A lone histidine lies in a strand of the site studied here, on a DUF1573 domain-containing protein from Bacteroidota. The binder is a nanobody, and each variant is compared with the parent sequence, the best design up to that point. All structures and binding effects are computed, and experiments would be needed to confirm them.

Target sequence: MKKLLFLASFLIGINVFAQAPETPVKFEATKHSFGQVPQSIPVTTTFSFTNTSDKPVIIETATAECGCTTPEYPKTPILKGQTGAIKVTYNAASPGKFTKNVHVKVASVQQPFLLTIDGEVVPKKSK

Starting nanobody: EVQLVESGGGVVQPGGSLRLSCVASRIDYRLGVMAWYRQTPGNQRDWLATITRDGSPFYADSVKGRFTVSRDNAKNTVYLQMNSLRPEDTALYYCRDMENDYWGQGTLVTVSS

A model of the two together, with the target as the first chain:
Amino acid sequence: MKKLLFLASFLIGINVFAQAPETPVKFEATKHSFGQVPQSIPVTTTFSFTNTSDKPVIIETATAECGCTTPEYPKTPILKGQTGAIKVTYNAASPGKFTKNVHVKVASVQQPFLLTIDGEVVPKKSK
Amino acid sequence: EVQLVESGGGVVQPGGSLRLSCVASRIDYRLGVMAWYRQTPGNQRDWLATITRDGSPFYADSVKGRFTVSRDNAKNTVYLQMNSLRPEDTALYYCRDMENDYWGQGTLVTVSS
Repeated sequence: MKKLLFLASFLIGINVFAQAPETPVKFEATKHSFGQVPQSIPVTTTFSFTNTSDKPVIIETATAECGCTTPEYPKTPILKGQTGAIKVTYNAASPGKFTKNVHVKVASVQQPFLLTIDGEVVPKKSK
Repeated sequence: EVQLVESGGGVVQPGGSLRLSCVASRIDYRLGVMAWYRQTPGNQRDWLATITRDGSPFYADSVKGRFTVSRDNAKNTVYLQMNSLRPEDTALYYCRDMENDYWGQGTLVTVSS
């Protein structure tokens, strides 16, 4: 009986490990397909997110894999329950299928969030 | 919230012409770099034409010489003039804002033999 009571207390103590989420940001989507796009005409999409925490969210940086992809992010804090957006523009310079990642570093969050765009660049001709 | 609205679709005989229009649902939204696409059942949307904000047009090989994209910025409207229509041009036609990746619901074009 003494050992079972210790186990019950330990199980109650283990429930204290159910703490606040490590991820104070919830993205509506983390992937976007542009489909076919004309060569050298930039395309843009927006990745919307919500601050699900009690503290302001600060985006430290958004980093693309190459200069072909340009992320834009809010420079001001996103308050509790408010939404922000990561705007991602692809320049479509190289023909063919593409997949590009953007890493979004949020202050006080160790793991960056991963956003992905894909599609296919088709040659274009002017008239 | 912004919705794009296509119009001008319909039934036309081979060799005929149609003019499609695209507008935004909100009067305060200025159309960006705009494109036209079409889709047949079971296939992806195919790019047809793009027009820049200053009116420079670009075309896919499949429609060059038959289709003309244009815009009227005073009316905040983009057009697709389709000439010499063929049965293979039968599709659902979409406009797209490339700067915010908005789509319309599409307008059906049927070229009946």

Numbering runs sequentially along each chain and follows no antibody scheme. At the start, the nanobody's CDR3 meets the target's histidine, His32, along with Phe34, Val43 and Thr44. Its framework contacts the target's Gln36 and Pro38, while CDR2 lies against the target's Ile41 and lysine-rich C-terminal tail.

## Tyr59 to glutamate

The first variant puts glutamate in place of Tyr59, a CDR2 residue that forms a backbone hydrogen bond with the target's Lys125 and rests against Lys127. The substitution is predicted to destabilize the complex. No reliable binding pose emerges, so a negative charge near these lysines is evidently not enough by itself.

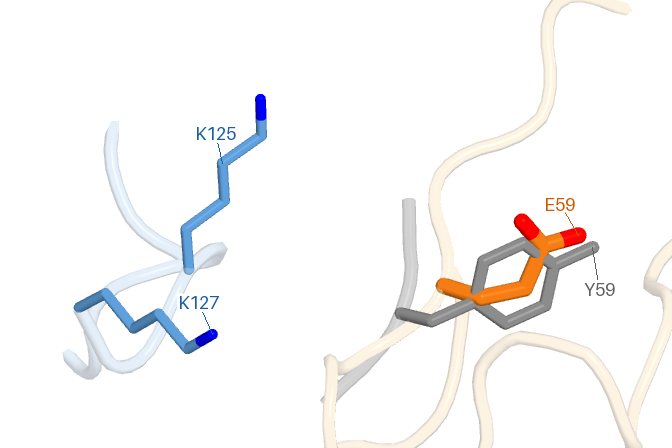
Glutamate (orange) in place of Tyr59 (gray), with the target's Lys125 and Lys127 in blue. Throughout, dashed lines are the polar contacts of just the one model drawn; the text follows the consensus of the predictions, so the two can differ.

## Tyr59 to aspartate

Aspartate, a shorter acid, replaces the same tyrosine beside the target's Lys125 and Lys127. This is a predicted gain, and Asp59 enters the parent sequence. It makes no lasting target contact, and the nanobody's Phe58 and Lys64 both let go of the target's Ser126. The contacts do not explain why aspartate fares better than glutamate.

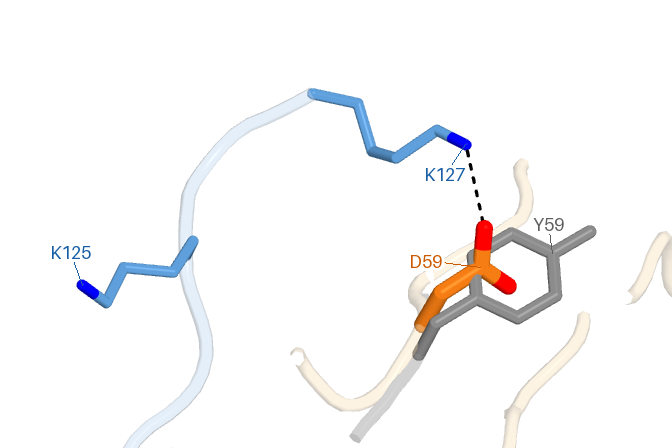
Aspartate in place of Tyr59, near the target's Lys125 and Lys127.

## Glu99 to glutamine

In CDR3, glutamine takes the place of Glu99, which only grazes the target's Thr44. The result is a predicted loss. Gln99 touches that threonine just as lightly, so the cost may come from removing the charge, perhaps through an effect on the loop itself.

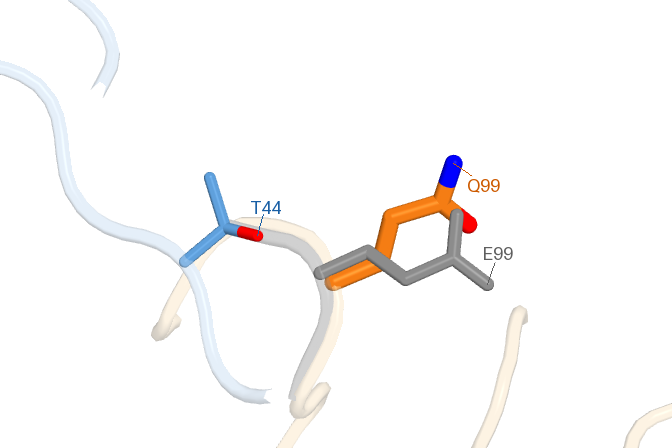
Glutamine in place of Glu99, beside the target's Thr44.

## Asp101 to glutamine

Asp101 in CDR3 hydrogen-bonds to the target's His32 and lies against both that ring and Phe34. Glutamine in its place is predicted to be severely damaging, and no dependable pose is found. Being longer and neutral, glutamine probably cannot reproduce the way the short carboxylate meets the histidine.

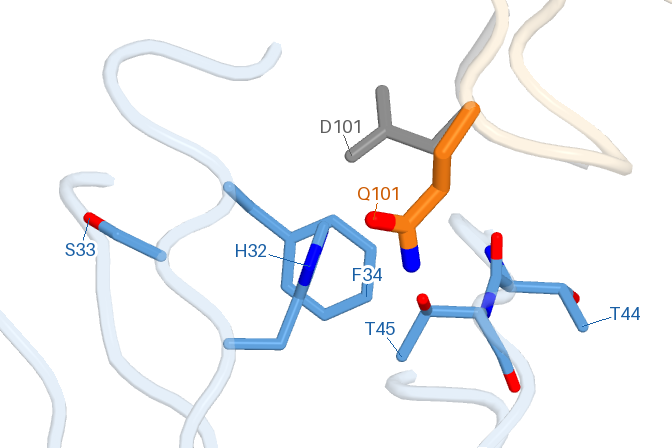
Glutamine in place of Asp101, laid onto the parent pose with the target's His32, Phe34 and Thr44.

## Arg96 to tyrosine

This variant has tyrosine in place of Arg96, a CDR3 residue that hydrogen-bonds to the target's backbone at Phe34 and Gln36. A large predicted loss follows, with no convincing arrangement of the complex. Arginine can donate hydrogen bonds to several backbone carbonyls at once, which a rigid ring with one hydroxyl is unlikely to match.

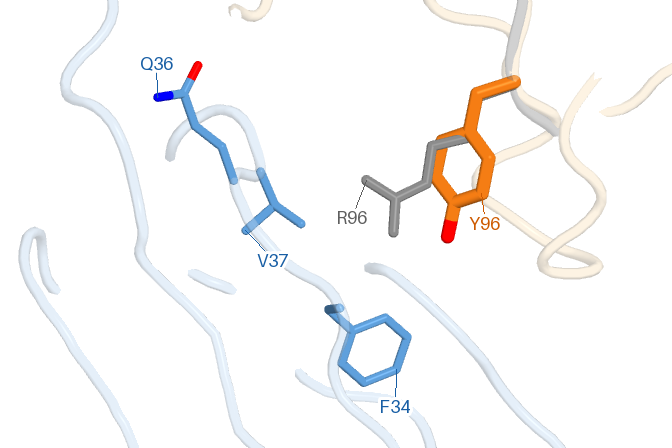
Tyrosine in place of Arg96, laid onto the parent pose with the target's Phe34, Gln36 and Val37.

## Phe58 to leucine

Leucine replaces Phe58, whose ring in CDR2 sits against the target's Ile41 and Lys124. The substitution is predicted to stabilize the complex and joins Asp59 in the parent sequence. Leu58 keeps the Lys124 contact, and the nanobody's Asp61 gains a hydrogen bond to the backbone of the target's Ser126. A smaller hydrophobic side chain may leave the tail more room to settle.

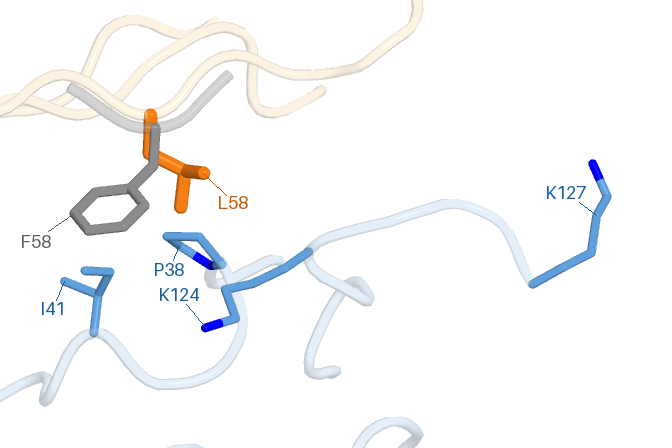
Leucine in place of Phe58, among the target's Pro38, Ile41, Lys124 and Lys127.

## Asp101 to serine

In the current parent, Asp101 hydrogen-bonds to the target's His32, touches Phe34 and pairs backbone to backbone with Thr44. Serine in its place is predicted to destabilize the complex. Ser101 hydrogen-bonds to the Thr44 backbone but loses His32 and Phe34, and the nanobody's Asp61 releases the target's Ser126. Serine seems small enough to fit but unable to engage the histidine.

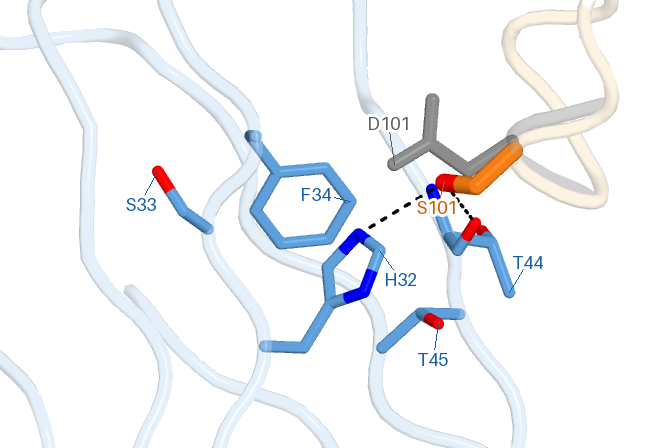
Serine in place of Asp101, with the target's His32, Phe34 and Thr44.

## Asp101 to leucine

Leucine now stands in for Asp101, opposite the target's His32, Phe34 and Thr44. The predicted loss is large, and the nanobody finds no well-defined placement. Although leucine branches like aspartate, it is bulkier and its side chain cannot hydrogen-bond, which likely leaves the histidine without a partner.

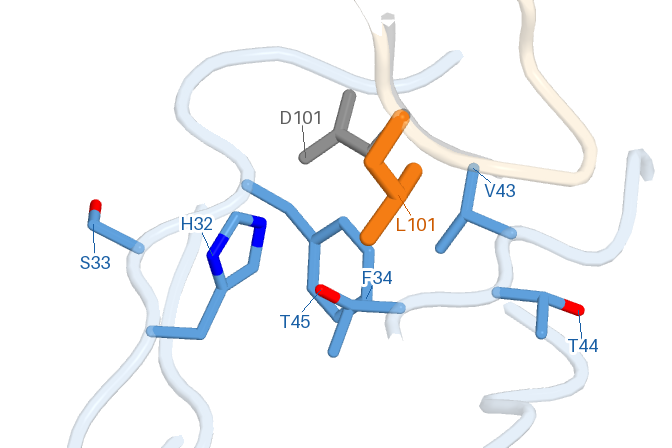
Leucine in place of Asp101, laid onto the parent pose with the target's His32, Phe34, Val43 and Thr44.

## Thr50 to tryptophan

Thr50 is a small CDR2 residue nestled against the target's Ile41. Tryptophan in its place is predicted to destabilize the complex greatly. With no trustworthy pose to inspect, the simplest inference is that the indole ring is too big for the space threonine fills.

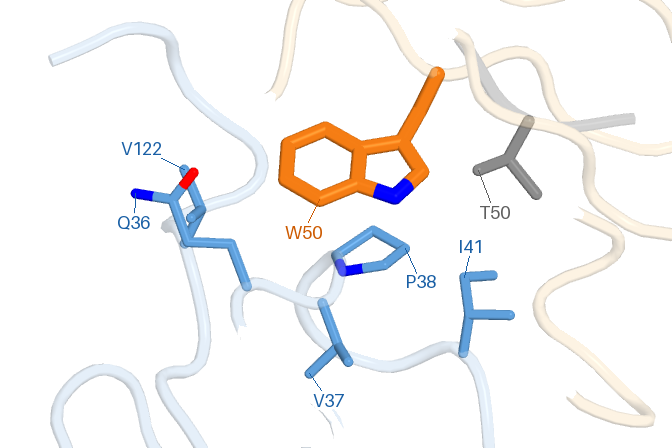
Tryptophan in place of Thr50, near the target's Val37, Pro38, Ile41 and Val122.

## Asp101 to asparagine

Asparagine in place of Asp101 preserves the shape of the residue that contacts the target's His32, Phe34 and Thr44, while removing its charge. It is predicted to be highly damaging, leaving the pose unresolved. This suggests that the carboxylate itself matters, since the amide swaps an accepting oxygen for a donor group that may not suit the histidine.

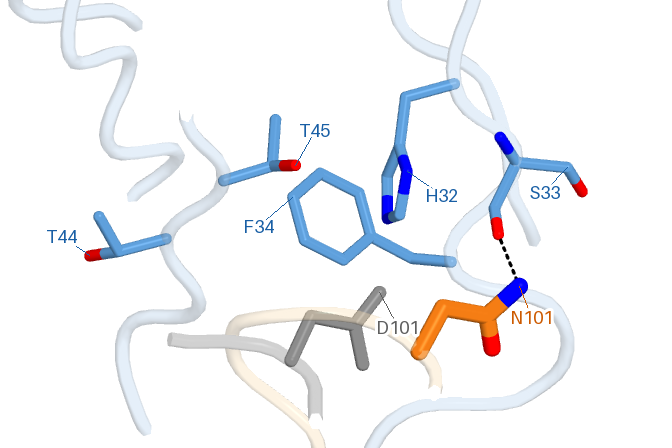
Asparagine in place of Asp101, with the target's His32, Phe34 and Thr44.

## Leu58 to tyrosine

Tyrosine replaces Leu58, which leans on the target's Lys124. The variant shows a large predicted loss. Tyr58 touches the target's Lys124 and Ser126, and the nanobody's Trp47 also reaches Lys124, but its Asp61 no longer hydrogen-bonds to the Ser126 backbone. The ring may hold the tail in a less favorable position despite the added packing.

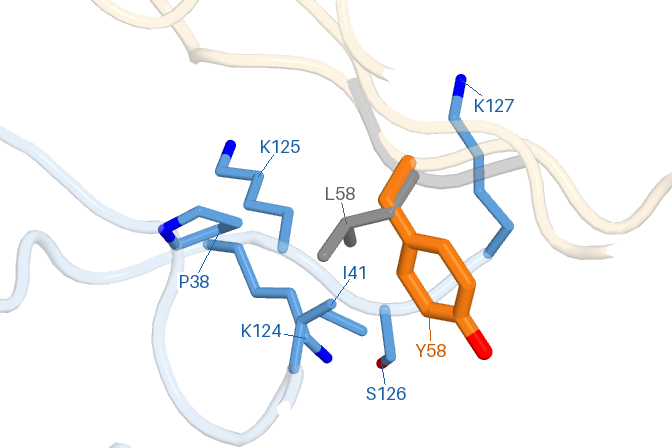
Tyrosine in place of Leu58, with the target's Ile41, Lys124 and Ser126.

## Met98 to isoleucine

Met98 in CDR3 covers the target's Pro38 and Val43 and forms a backbone hydrogen bond with Thr44. Isoleucine in its place is predicted to be very damaging. Ile98 lies against Pro38 and Ile41 instead, and the Thr44 backbone bond passes to the nanobody's Glu99. The nanobody's Asp46, Thr50 and Asp61 also lose contacts with the target's Gln36, Ile41 and Ser126, respectively. Branching close to the backbone probably shifts the loop, so hydrophobicity alone does not suffice.

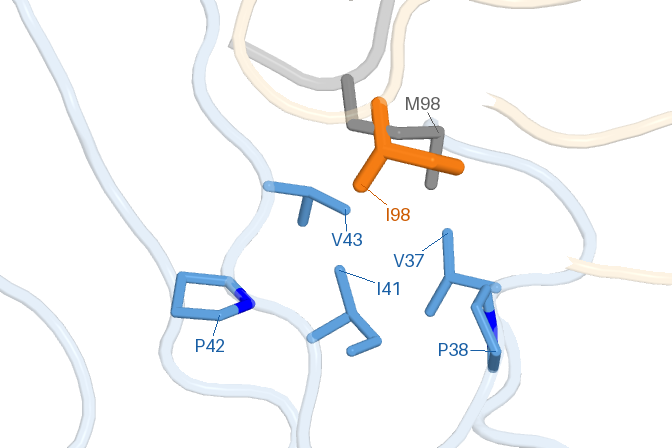
Isoleucine in place of Met98, with the target's Pro38, Ile41 and Val43.

## Glu99 to tyrosine

Here tyrosine replaces Glu99, which has only a glancing contact with the target's Thr44. This is predicted to destabilize the complex substantially. Tyr99 presses against Thr44 and hydrogen-bonds to it through its own backbone, while the nanobody's Asp101 loses its backbone pairing with that threonine. Like glutamine, tyrosine removes the charge, and it appears to disturb the loop's alignment as well.

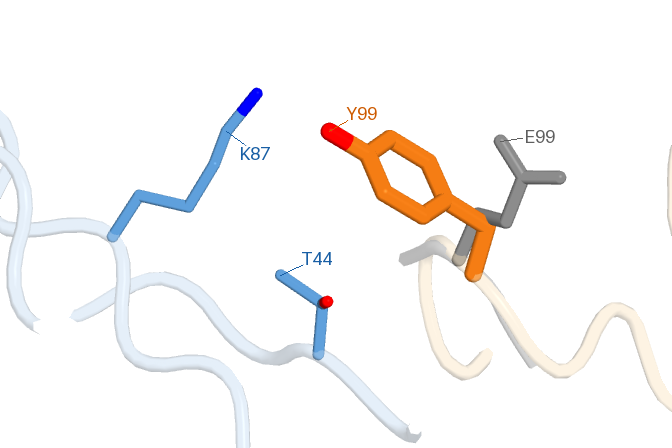
Tyrosine in place of Glu99, near the target's Thr44 and Lys87.

## Arg96 to phenylalanine

Phenylalanine takes over from Arg96, the hydrogen-bond partner of the target's Phe34 and Gln36 backbone. The predicted loss is severe, and no credible pose results. This side chain has no donors at all. Together with the tyrosine variant, it suggests that aromatic bulk cannot replace arginine's polar reach.

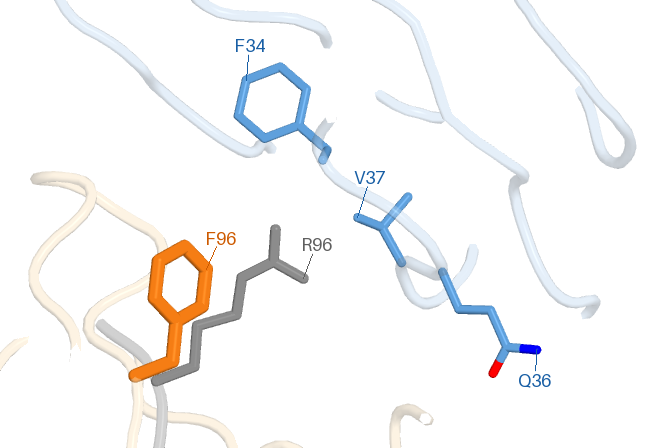
Phenylalanine in place of Arg96, with the target's Phe34, Gln36 and Val37.

## Met98 to lysine

Lysine, also long and unbranched, replaces Met98 over the target's Pro38 and Val43, next to the backbone pairing with Thr44. It is predicted to be strongly damaging, and the placement of the nanobody becomes uncertain. A charged tip is probably costly to bury against this nonpolar patch.

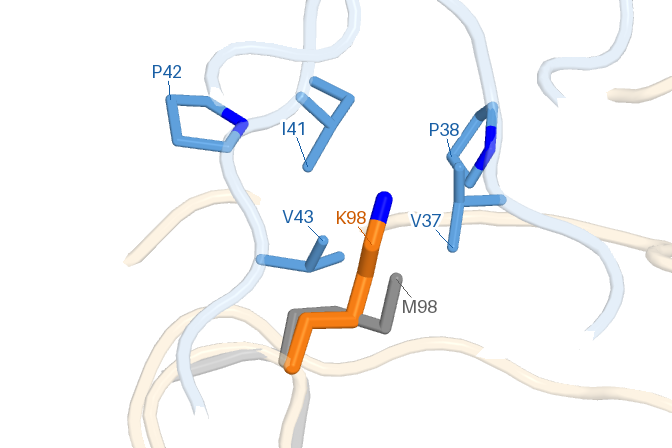
Lysine in place of Met98, laid onto the parent pose with the target's Val37, Pro38, Ile41 and Val43.

## Thr50 to glutamate

Glutamate goes in place of Thr50, the neighbor of the target's Ile41. The outcome is a large predicted loss, without a reliable pose. Glutamate brings both length and charge to a hydrophobic contact. Since tryptophan also fared badly, this position seems to need a compact residue.

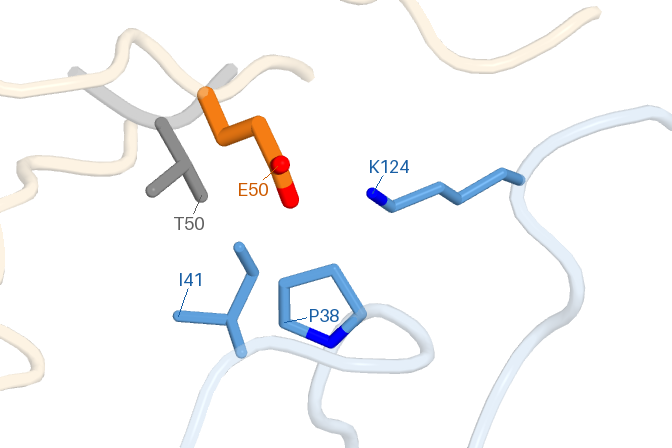
Glutamate in place of Thr50, with the target's Pro38, Ile41 and Lys124.

## Asp101 to tyrosine

Tyrosine replaces Asp101 at its contacts with the target's His32, Phe34 and Thr44. The substitution is predicted to destabilize the complex severely, and no settled pose is obtained. Any stacking with the nearby target rings apparently cannot make up for the added bulk and missing carboxylate.

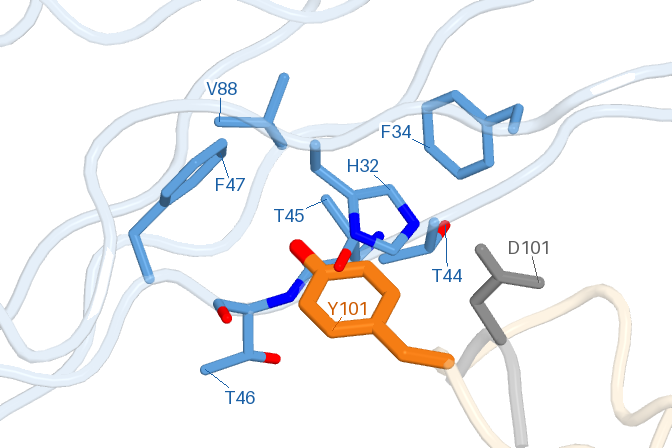
Tyrosine in place of Asp101, laid onto the parent pose with the target's His32, Phe34, Thr44 and Phe47.

## Asn100 to arginine

Arginine takes the place of Asn100, a CDR3 residue that just brushes the target's Thr44. This is predicted to be advantageous, and Arg100 is carried into the parent sequence. It too hardly touches Thr44, so direct contacts do not account for the gain. A positive charge between the nanobody's Glu99 and Asp101 might help steady the loop.

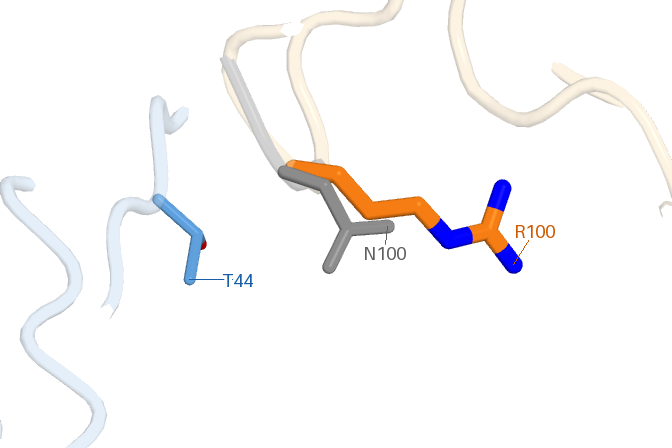
Arginine in place of Asn100, beside the target's Thr44.

## Leu58 to phenylalanine

In this parent, Leu58 only skims the target's Pro38, Gln39 and Ile41. Phenylalanine in its place restores the starting residue, and brings a large predicted loss. Phe58 sits against Ile41 again, so the contacts alone do not explain the cost. The result does agree with the earlier variants here, in which leucine outperformed both aromatic rings.

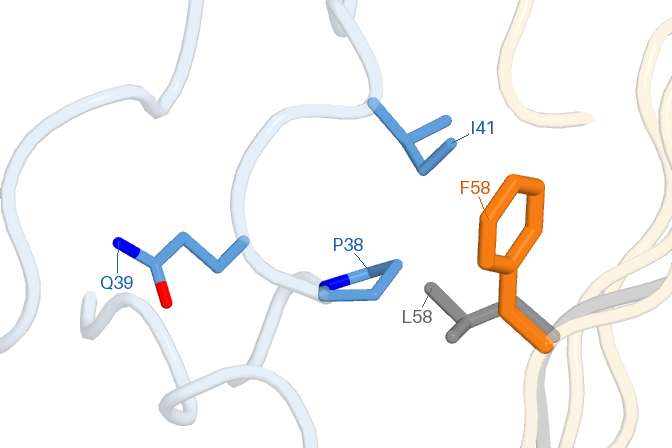
Phenylalanine in place of Leu58, with the target's Pro38, Gln39 and Ile41.

## The resulting nanobody

The best design has leucine in place of Phe58, aspartate in place of Tyr59 and arginine in place of Asn100. Together they give a large predicted gain over the start, although confidence in the modelled interface is only moderate.

Final nanobody: EVQLVESGGGVVQPGGSLRLSCVASRIDYRLGVMAWYRQTPGNQRDWLATITRDGSPLDADSVKGRFTVSRDNAKNTVYLQMNSLRPEDTALYYCRDMERDYWGQGTLVTVSS

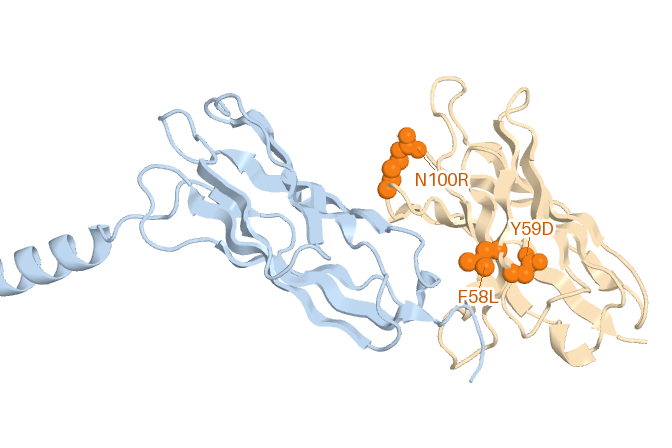
The final complex, with the target in pale blue, the nanobody in pale orange and the side chains that differ from the start as orange spheres.

## What this target wants from a binder

The predictions favor an interface carried by three CDR3 residues. Aspartate at 101 offers a short carboxylate to the target's His32, and arginine at 96 hydrogen-bonds to the target's backbone at Phe34 and Gln36. Methionine at 98 lays a flexible, nonpolar chain over the target's Val37, Pro38 and Val43. The backbones of Met98 and Asp101 also pair with the target's Thr44.

In the modelled complex, the nanobody's framework residues Tyr37, Gln44, Asp46 and Trp47 surround the target's Gln36, and its Asp61 hydrogen-bonds to the target's Ser126, though none of these positions was varied. In CDR2, the predictions favor a compact threonine at 50 against the target's Ile41. They also favor leucine at 58, aspartate at 59, glutamate at 99 and arginine at 100, all of which make little direct contact in the final model.

The changes predicted to be damaging, and so best avoided, are aromatic rings at 50, 58, 96, 99 or 101, glutamate at 50 or 59, isoleucine or lysine at 98, and removal of the negative charge at 99 or 101.